The target is a YciI family protein from Amycolatopsis.

Target sequence: MFIVLIDYTAPVEEVDYLLADHAKWLDRHFGAGEFLAAGRRAPHSGCVIVTRPMPQVKLEAVLAANPIVQRRLAQFRIIEFNATRTAPELRLVNEALVV

Starting minibinder: MDEEEYLEIFRRLAREAVRAVREFVRRAEEEEDPEEVERALREALDLFRYLREFAEFKYDYFFGRN

The two are predicted to dock like this:
Amino acid sequence: MFIVLIDYTAPVEEVDYLLADHAKWLDRHFGAGEFLAAGRRAPHSGCVIVTRPMPQVKLEAVLAANPIVQRRLAQFRIIEFNATRTAPELRLVNEALVV
Amino acid sequence: MDEEEYLEIFRRLAREAVRAVREFVRRAEEEEDPEEVERALREALDLFRYLREFAEFKYDYFFGRN
């Protein structure tokens, strides 16, 4: 699994023009079953995304196509972890239960 | 993202997709558990699906305006 931290590096006014496109990008990857959760970080600092397991090269390409990242108005960090303890609702991503 | 950065990301995706196909073939030839062979196939297909989407993104962004 991955935790993705997106940090906005531009003033909120510049980022705001892209939020509709950012939401469409989120919807596409939620619809594809790639993202599990997303939310805003502290006011105007960015967002956090929790993803299913995937090749990290794919995740990097997905993030590079993000409209805010693509325009160099944000940067991202990727934290990989193995979810060996999960709430019942998240059993499908529990590494201790899968195979 | 400029065209050079895009092409580098595209090449990395393509190499990963080829690696996934090779892993699928290897597992099938070694007669591994059918579920593991099918999982390897699904991974390869998903990478090619996204590779196509990433190519279509570039086409619309850089060329679809001409």

All structures and outcomes here are computed predictions, and none is an experimental measurement.

## Mutant 1

What does E56Q, in the binder's second helix, do to the starting design?

Result: Predicted affinity is essentially unchanged. Neither glutamate nor glutamine keeps a lasting contact with the target here, so the charge seems to matter little. The starting design remains the current lead.

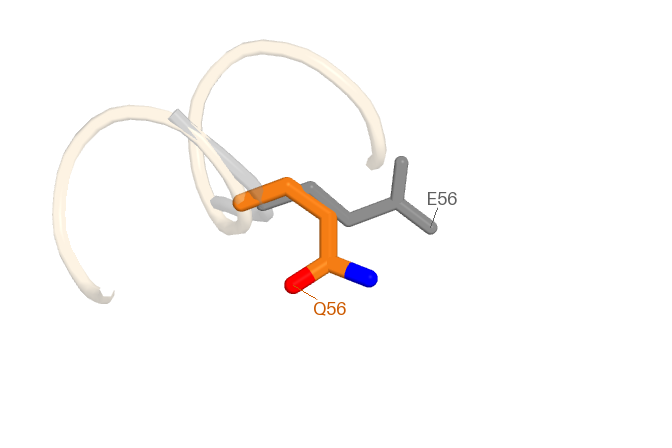
E56Q has no target residue near enough to draw; close-ups show old side chains in gray, new ones in orange and target residues in blue. Each close-up shows one of several predicted models, with close polar atoms joined by dashes; only those that persist from model to model count as bonds in the text.

## Mutant 2

What happens when Y50V and F57V replace two aromatic residues in helix 2?

Result: Predicted affinity increases. Binder Y50 lay against the target's H29, K58, A61 and V62, and valine keeps only K58 and V62. At binder position 57, valine retains the contact with target Q70 and adds A65. Compact nonpolar side chains may sit better against this helical surface, even though the binder loses two salt bridges and a backbone hydrogen bond elsewhere. Neither edit can be credited alone, and both enter the current lead.

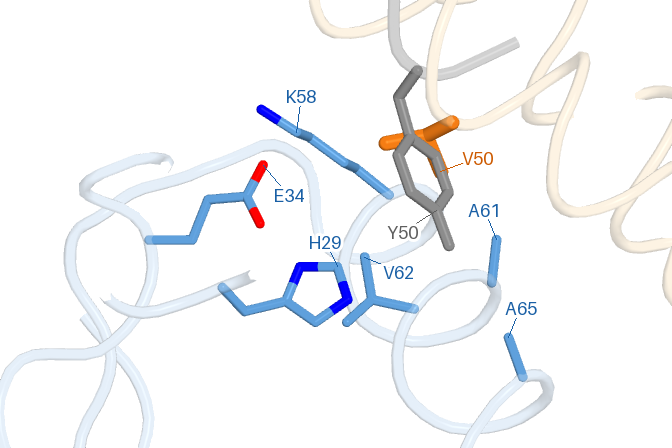
Y50V with target residues H29, E34, K58, A61, V62 and A65.

## Mutant 3

How does the current lead respond to E16P in helix 1 together with R49K in helix 2?

Result: Predicted affinity decreases sharply, and no reliable binding pose emerges. Binder E16 rested on the target's P55 and V57, while R49 formed a salt bridge with target E34. Lysine preserves the positive charge, whereas proline tends to disrupt a helix and is the likelier cause, although the pair does not separate them. Both are discarded.

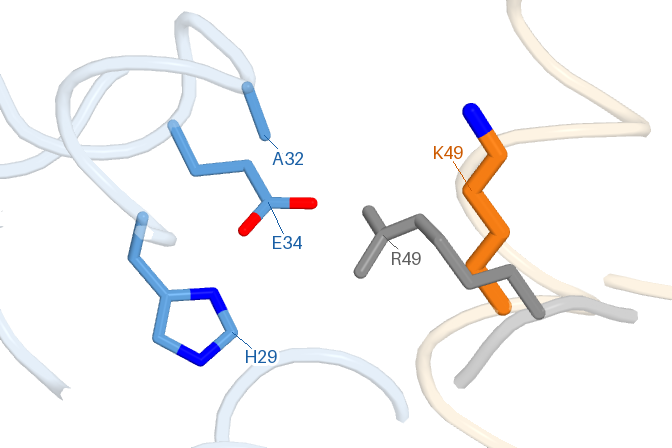
R49K, overlaid on the current lead's pose, with target residues H29, A32 and E34.

## Mutant 4

What is the effect of R12K, which swaps one positive residue for another in helix 1?

Result: This edit decreases predicted affinity. Lysine still touches target V57 but loses arginine's salt bridge to target E60. Arginine's longer reach and broad charged group probably suit that pairing better, so R12 stays.

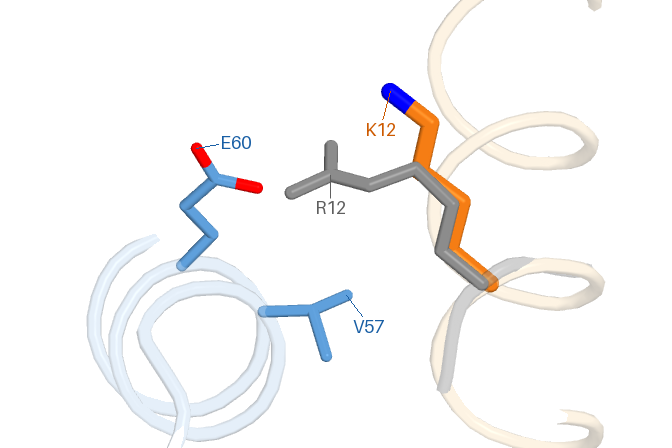
R12K with target residues V57 and E60.

## Mutant 5

How do the neighboring helix 2 edits Y59K and D60R fare?

Result: There is no clear change in predicted affinity. Binder position 59 has no persistent target contact with either side chain. R60 lies against target Q70, which aspartate only grazed, while binder M1 loses its contact with target A64. The current lead is retained.

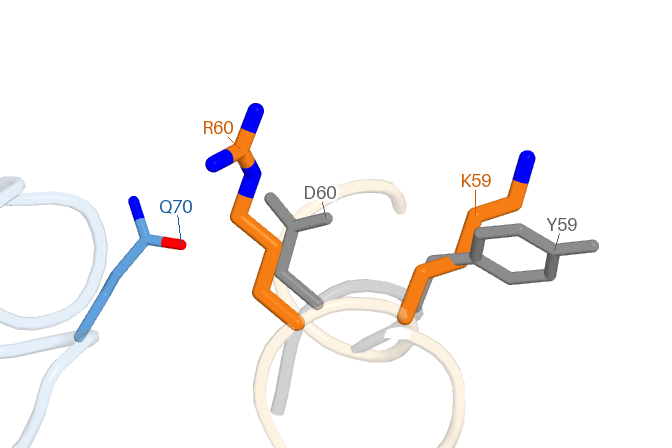
D60R and Y59K with target residue Q70.

## Mutant 6

What does D60R do by itself?

Result: Predicted affinity again holds about level. The arginine reaches target Q70 but also comes near the positively charged target R71, so repulsion may cancel the benefit of the added packing. The edit is not kept.

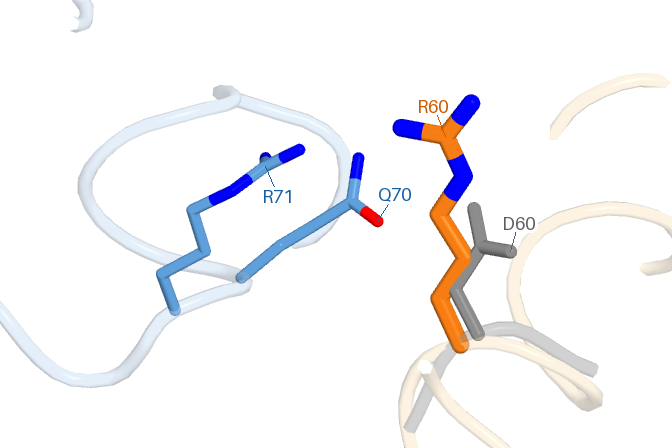
D60R with target residues Q70 and R71.

## Mutant 7

What follows from E16L, which makes a charged position in helix 1 nonpolar?

Result: A decrease in predicted affinity follows. Glutamate touched both P55 and V57 of the target, and leucine touches only P55. The unbranched stem of glutamate may fit along this patch better than a branched side chain does, however hydrophobic. E16 stays.

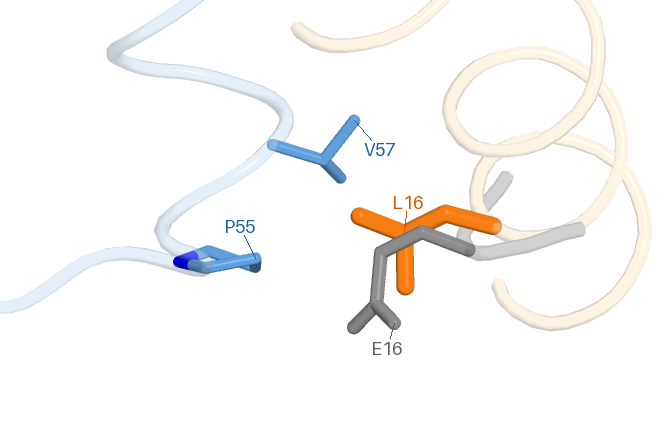
E16L with target residues P55 and V57.

## Mutant 8

What happens when L41R and Y61Q are combined in helix 2?

Result: Predicted affinity decreases. Binder Y61 lay against the target's Q70 and R72, whereas glutamine only brushes Q70. Binder L13 also loses touch with target K58. Position 41 makes no lasting target contact, but replacing its leucine could disturb the binder's own packing. Either edit might be responsible, and neither is adopted.

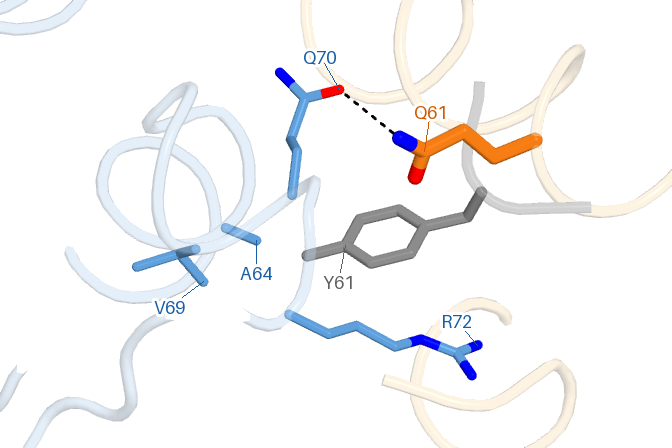
Y61Q with target residues A64, V69, Q70 and R72.

## Mutant 9

How does the binder fare with R49S in helix 2 and R65A in its terminal loop?

Result: The pair decreases predicted affinity. Serine is too short to maintain the salt bridge from binder R49 to target E34, while position 65 has no stable target contact before or after. Binder D46 regains a salt bridge with target K58, but binder L13 and V50 each lose a packing contact. Losing the bridge to E34 is a plausible, though not isolated, cause. Both arginines stay.

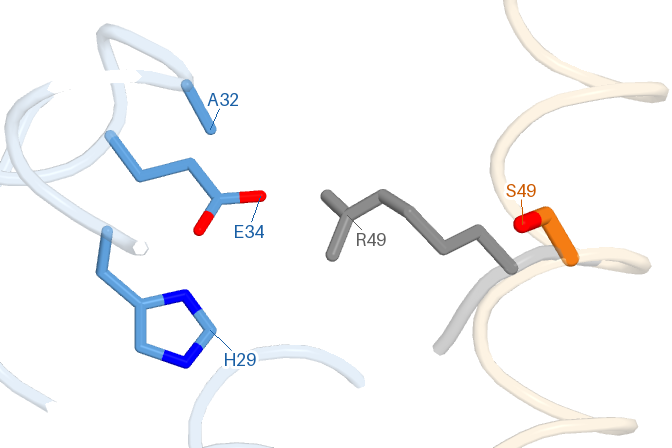
R49S with target residues H29, A32 and E34.

## Mutant 10

What does Y61Q do when paired with F62V, its neighbor in helix 2?

Result: Here predicted affinity decreases. Binder Q61 hydrogen-bonds to the backbone of target Q70, replacing the tyrosine's packing against Q70 and R72. Position 62 has no sustained target contact, though phenylalanine may support the binder's fold. The cost cannot be assigned to one edit, and both are set aside.

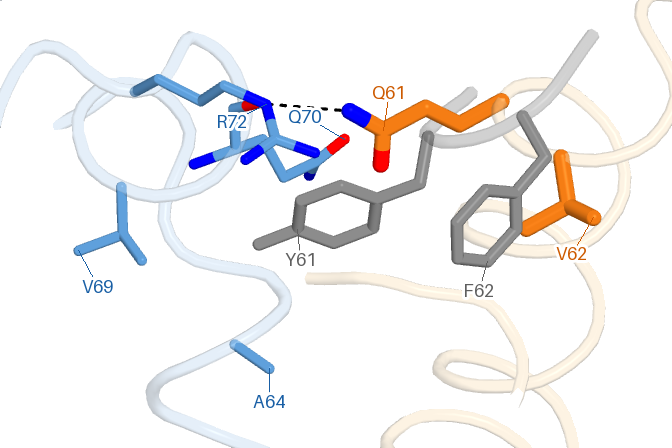
Y61Q and F62V with target residues A64, V69, Q70 and R72.

## Mutant 11

What is the effect of V50T, which keeps the side chain's shape but introduces a hydroxyl?

Result: With threonine, predicted affinity decreases. It still meets target K58 but no longer V62, and binder R49 loses its salt bridge to target E34. A new backbone hydrogen bond between binder M1 and target R72 does not compensate. The site appears to prefer a small, fully nonpolar residue, and V50 stays.

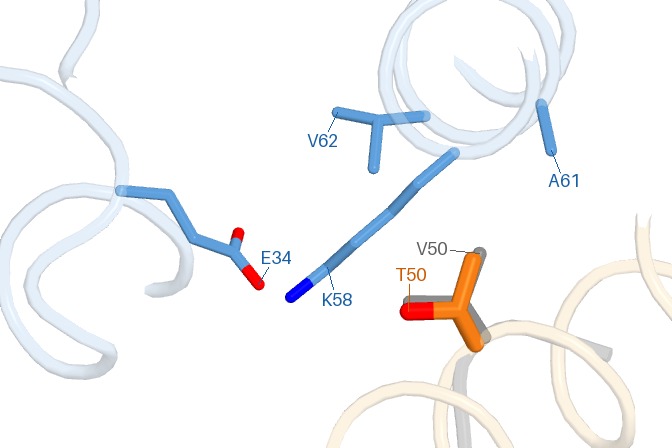
V50T with target residues E34, K58, A61 and V62.

## Mutant 12

How does I9F, an aliphatic-to-aromatic edit in helix 1, turn out?

Result: Predicted affinity decreases steeply, leaving no trustworthy model of the complex. Binder I9 sits against target A61, whose tiny side chain lets the helices approach closely. A rigid ring probably cannot fit in that space. Isoleucine is retained.

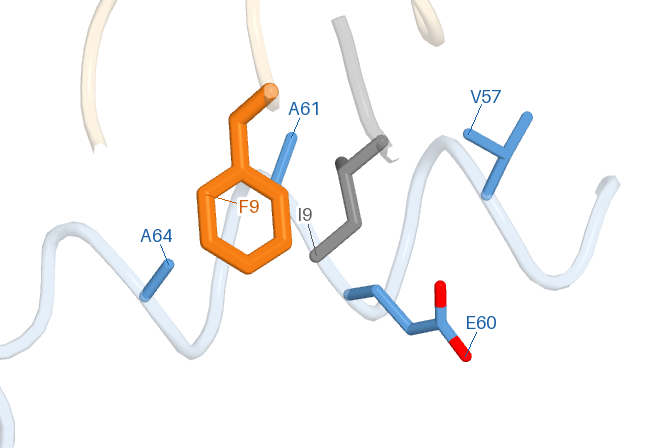
I9F with target residues V57, E60, A61 and A64.

## Mutant 13

What happens when V50Y restores the original tyrosine and V57E adds a charge to binder helix 2?

Result: The decrease in predicted affinity is large, and the binder cannot be placed with confidence. Its V50 had touched the target's K58 and V62, and its V57 the target's A65 and Q70. Since the starting design accommodates Y50, suspicion falls more on burying glutamate beside target A65, though that edit is not tested alone. Both valines stay.

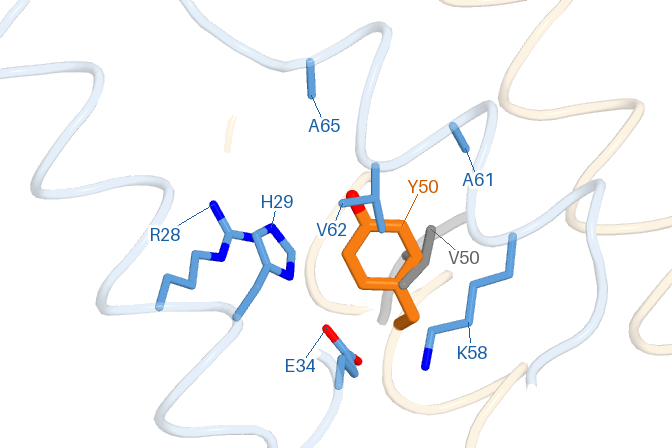
V50Y with target residues R28, H29, E34, K58, A61, V62 and A65.

## Mutant 14

How do L13M in helix 1 and E43K in helix 2 affect the current lead?

Result: Together they greatly decrease predicted affinity, and no dependable pose is found. Binder L13 was nestled against the target's V57 and K58, while E43 had no regular target contact. Flexible methionine might fit less well, or the charge reversal might be unfavorable, but the contacts do not settle it. Neither edit is kept.

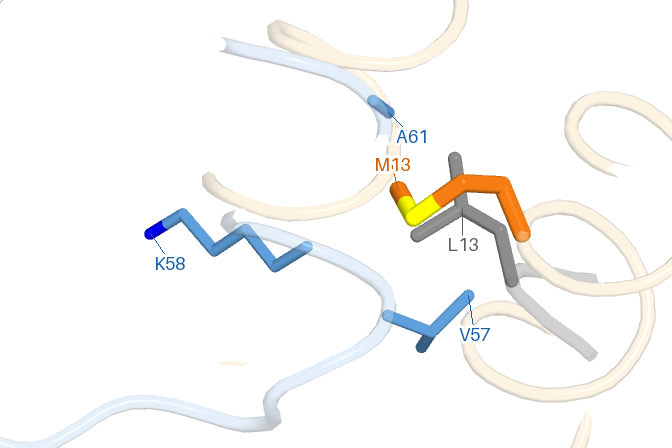
L13M with target residues V57, K58 and A61.

## Mutant 15

What comes of combining F54I and D60T in helix 2?

Result: Predicted affinity decreases. Isoleucine touches target A61 as phenylalanine did, and threonine loses aspartate's faint contact with target Q70. Binder M1 and Y6 even gain hydrogen bonds, to target R72 and A64 respectively, so the contacts do not readily explain the decline. Two beta-branched residues may be less favorable for the helix. The current lead stands.

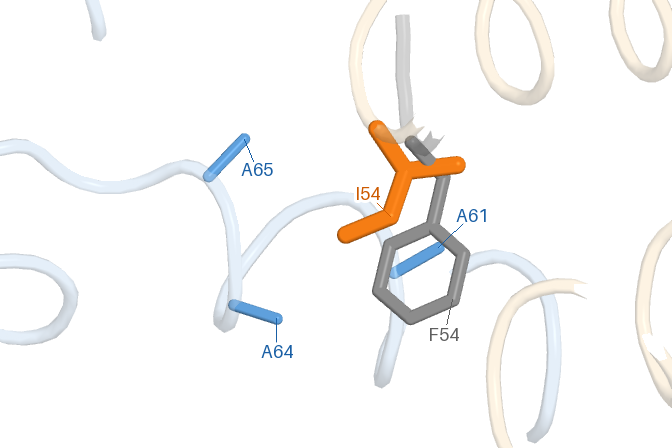
F54I with target residues A61, A64 and A65.

## Mutant 16

What is the effect of removing two positive charges from the binder, with R15A in helix 1 and K58V in helix 2?

Result: This mutant increases predicted affinity. Neither position holds a target contact before or after, so the effect is presumably indirect. Binder D46 gains a salt bridge with the target's own K58, and M1 a backbone hydrogen bond with target R72, while L13 and V50 each lose a packing contact. Less positive charge may suit a site bearing lysine and arginines. The edits join the current lead as a pair.

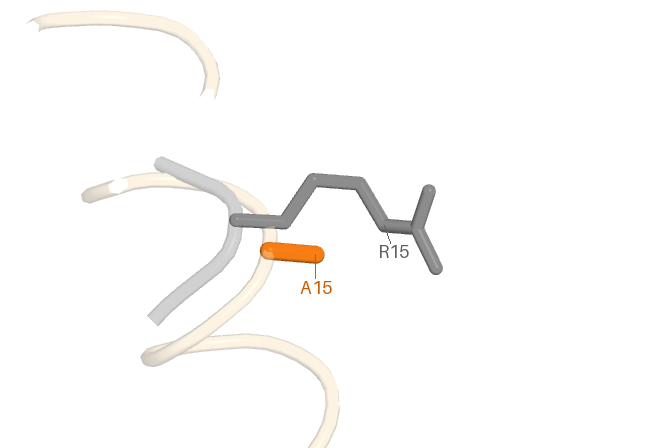
R15A, with no target residue near enough to draw.

## Mutant 17

What does Y61Q do alone, on the current lead that now carries R15A and K58V?

Result: Predicted affinity increases. Glutamine keeps the hydrogen bond that tyrosine makes to target R72 in this background. Binder Y6 now rests on target A64 and hydrogen-bonds to its backbone, and binder V57 gains contact with target Q70. The slimmer side chain may let these neighbors settle closer. The decreases in mutants 8 and 10 could therefore reflect the partner edits or the earlier background. Y61Q enters the current lead.

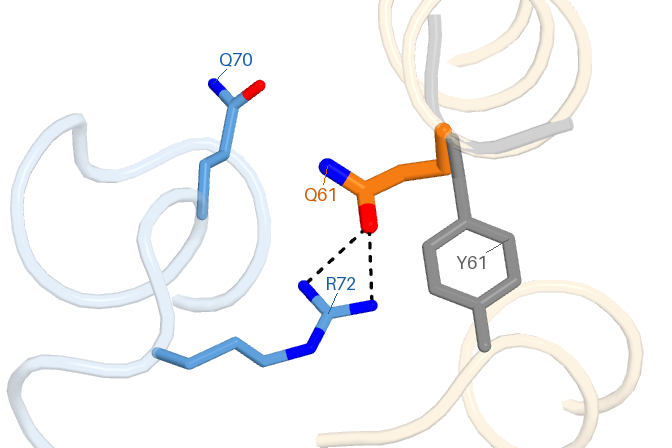
Y61Q with target residues Q70 and R72.

## Mutant 18

How does L13Y, which places an aromatic ring in helix 1, perform?

Result: Tyrosine decreases predicted affinity. Leucine touches only target V57 in the current lead, whereas tyrosine also reaches the target's K58 and A61. The extra contacts do not explain the decline, though the bulky ring may crowd the interface or bury its hydroxyl unfavorably. L13 stays.

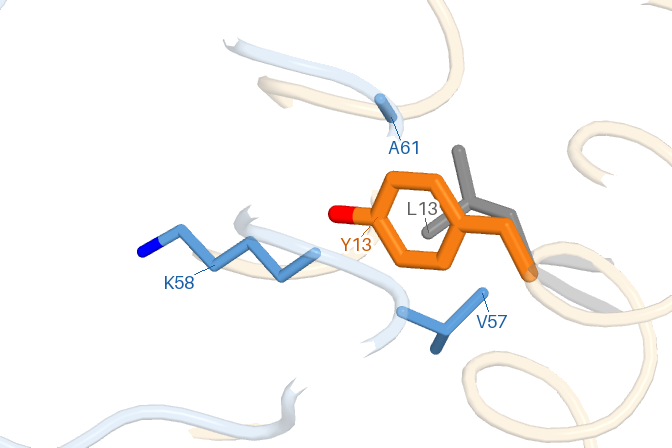
L13Y with target residues V57, K58 and A61.

## What this target wants from a binder

The best design is mutant 17, which carries R15A, Y50V, F57V, K58V and Y61Q. Its predicted affinity is far higher than the starting design's, and its interface is modelled with confidence.

Final sequence: MDEEEYLEIFRRLAAEAVRAVREFVRRAEEEEDPEEVERALREALDLFRVLREFAEVVYDQFFGRN

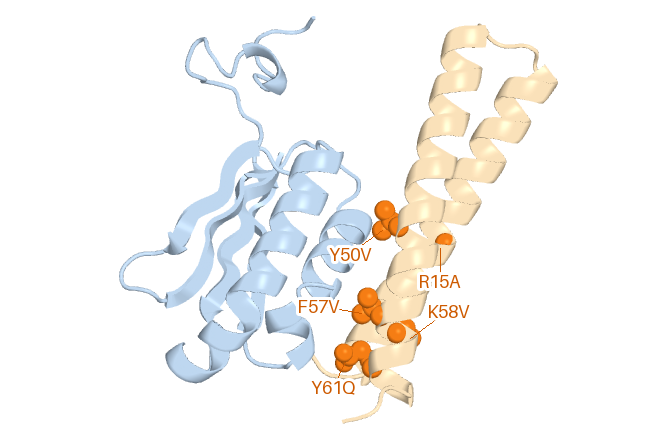
The final complex, with the target in pale blue, the binder in pale orange and side chains that differ from the start as orange spheres.

The predictions favor a closely fitted, mostly nonpolar core against the target's helical surface from V57 to A65. Binder I9, L13, L47, V50, F54 and V57 supply it, with medium aliphatic side chains preferred at 9 and 13 and the valine pair preferred over the original aromatics at 50 and 57.

Around this core, they favor binder R12 paired with target E60, R49 with target E34, and E16 lying along target V57. The final model also has salt bridges from binder D46 to target K58 and from E53 to target R28. Hydrogen bonds link binder M1 and Q61 to target R72, and Y6 to target A64. Removing the binder's positive charges at 15 and 58 together is also favored.

The predictions argue against rings at binder positions 9 and 13, a polar threonine at 50, lysine at 12 and leucine at 16. Less certainly, because they are tested only in pairs, they discourage proline at 16, serine at 49 and glutamate at 57.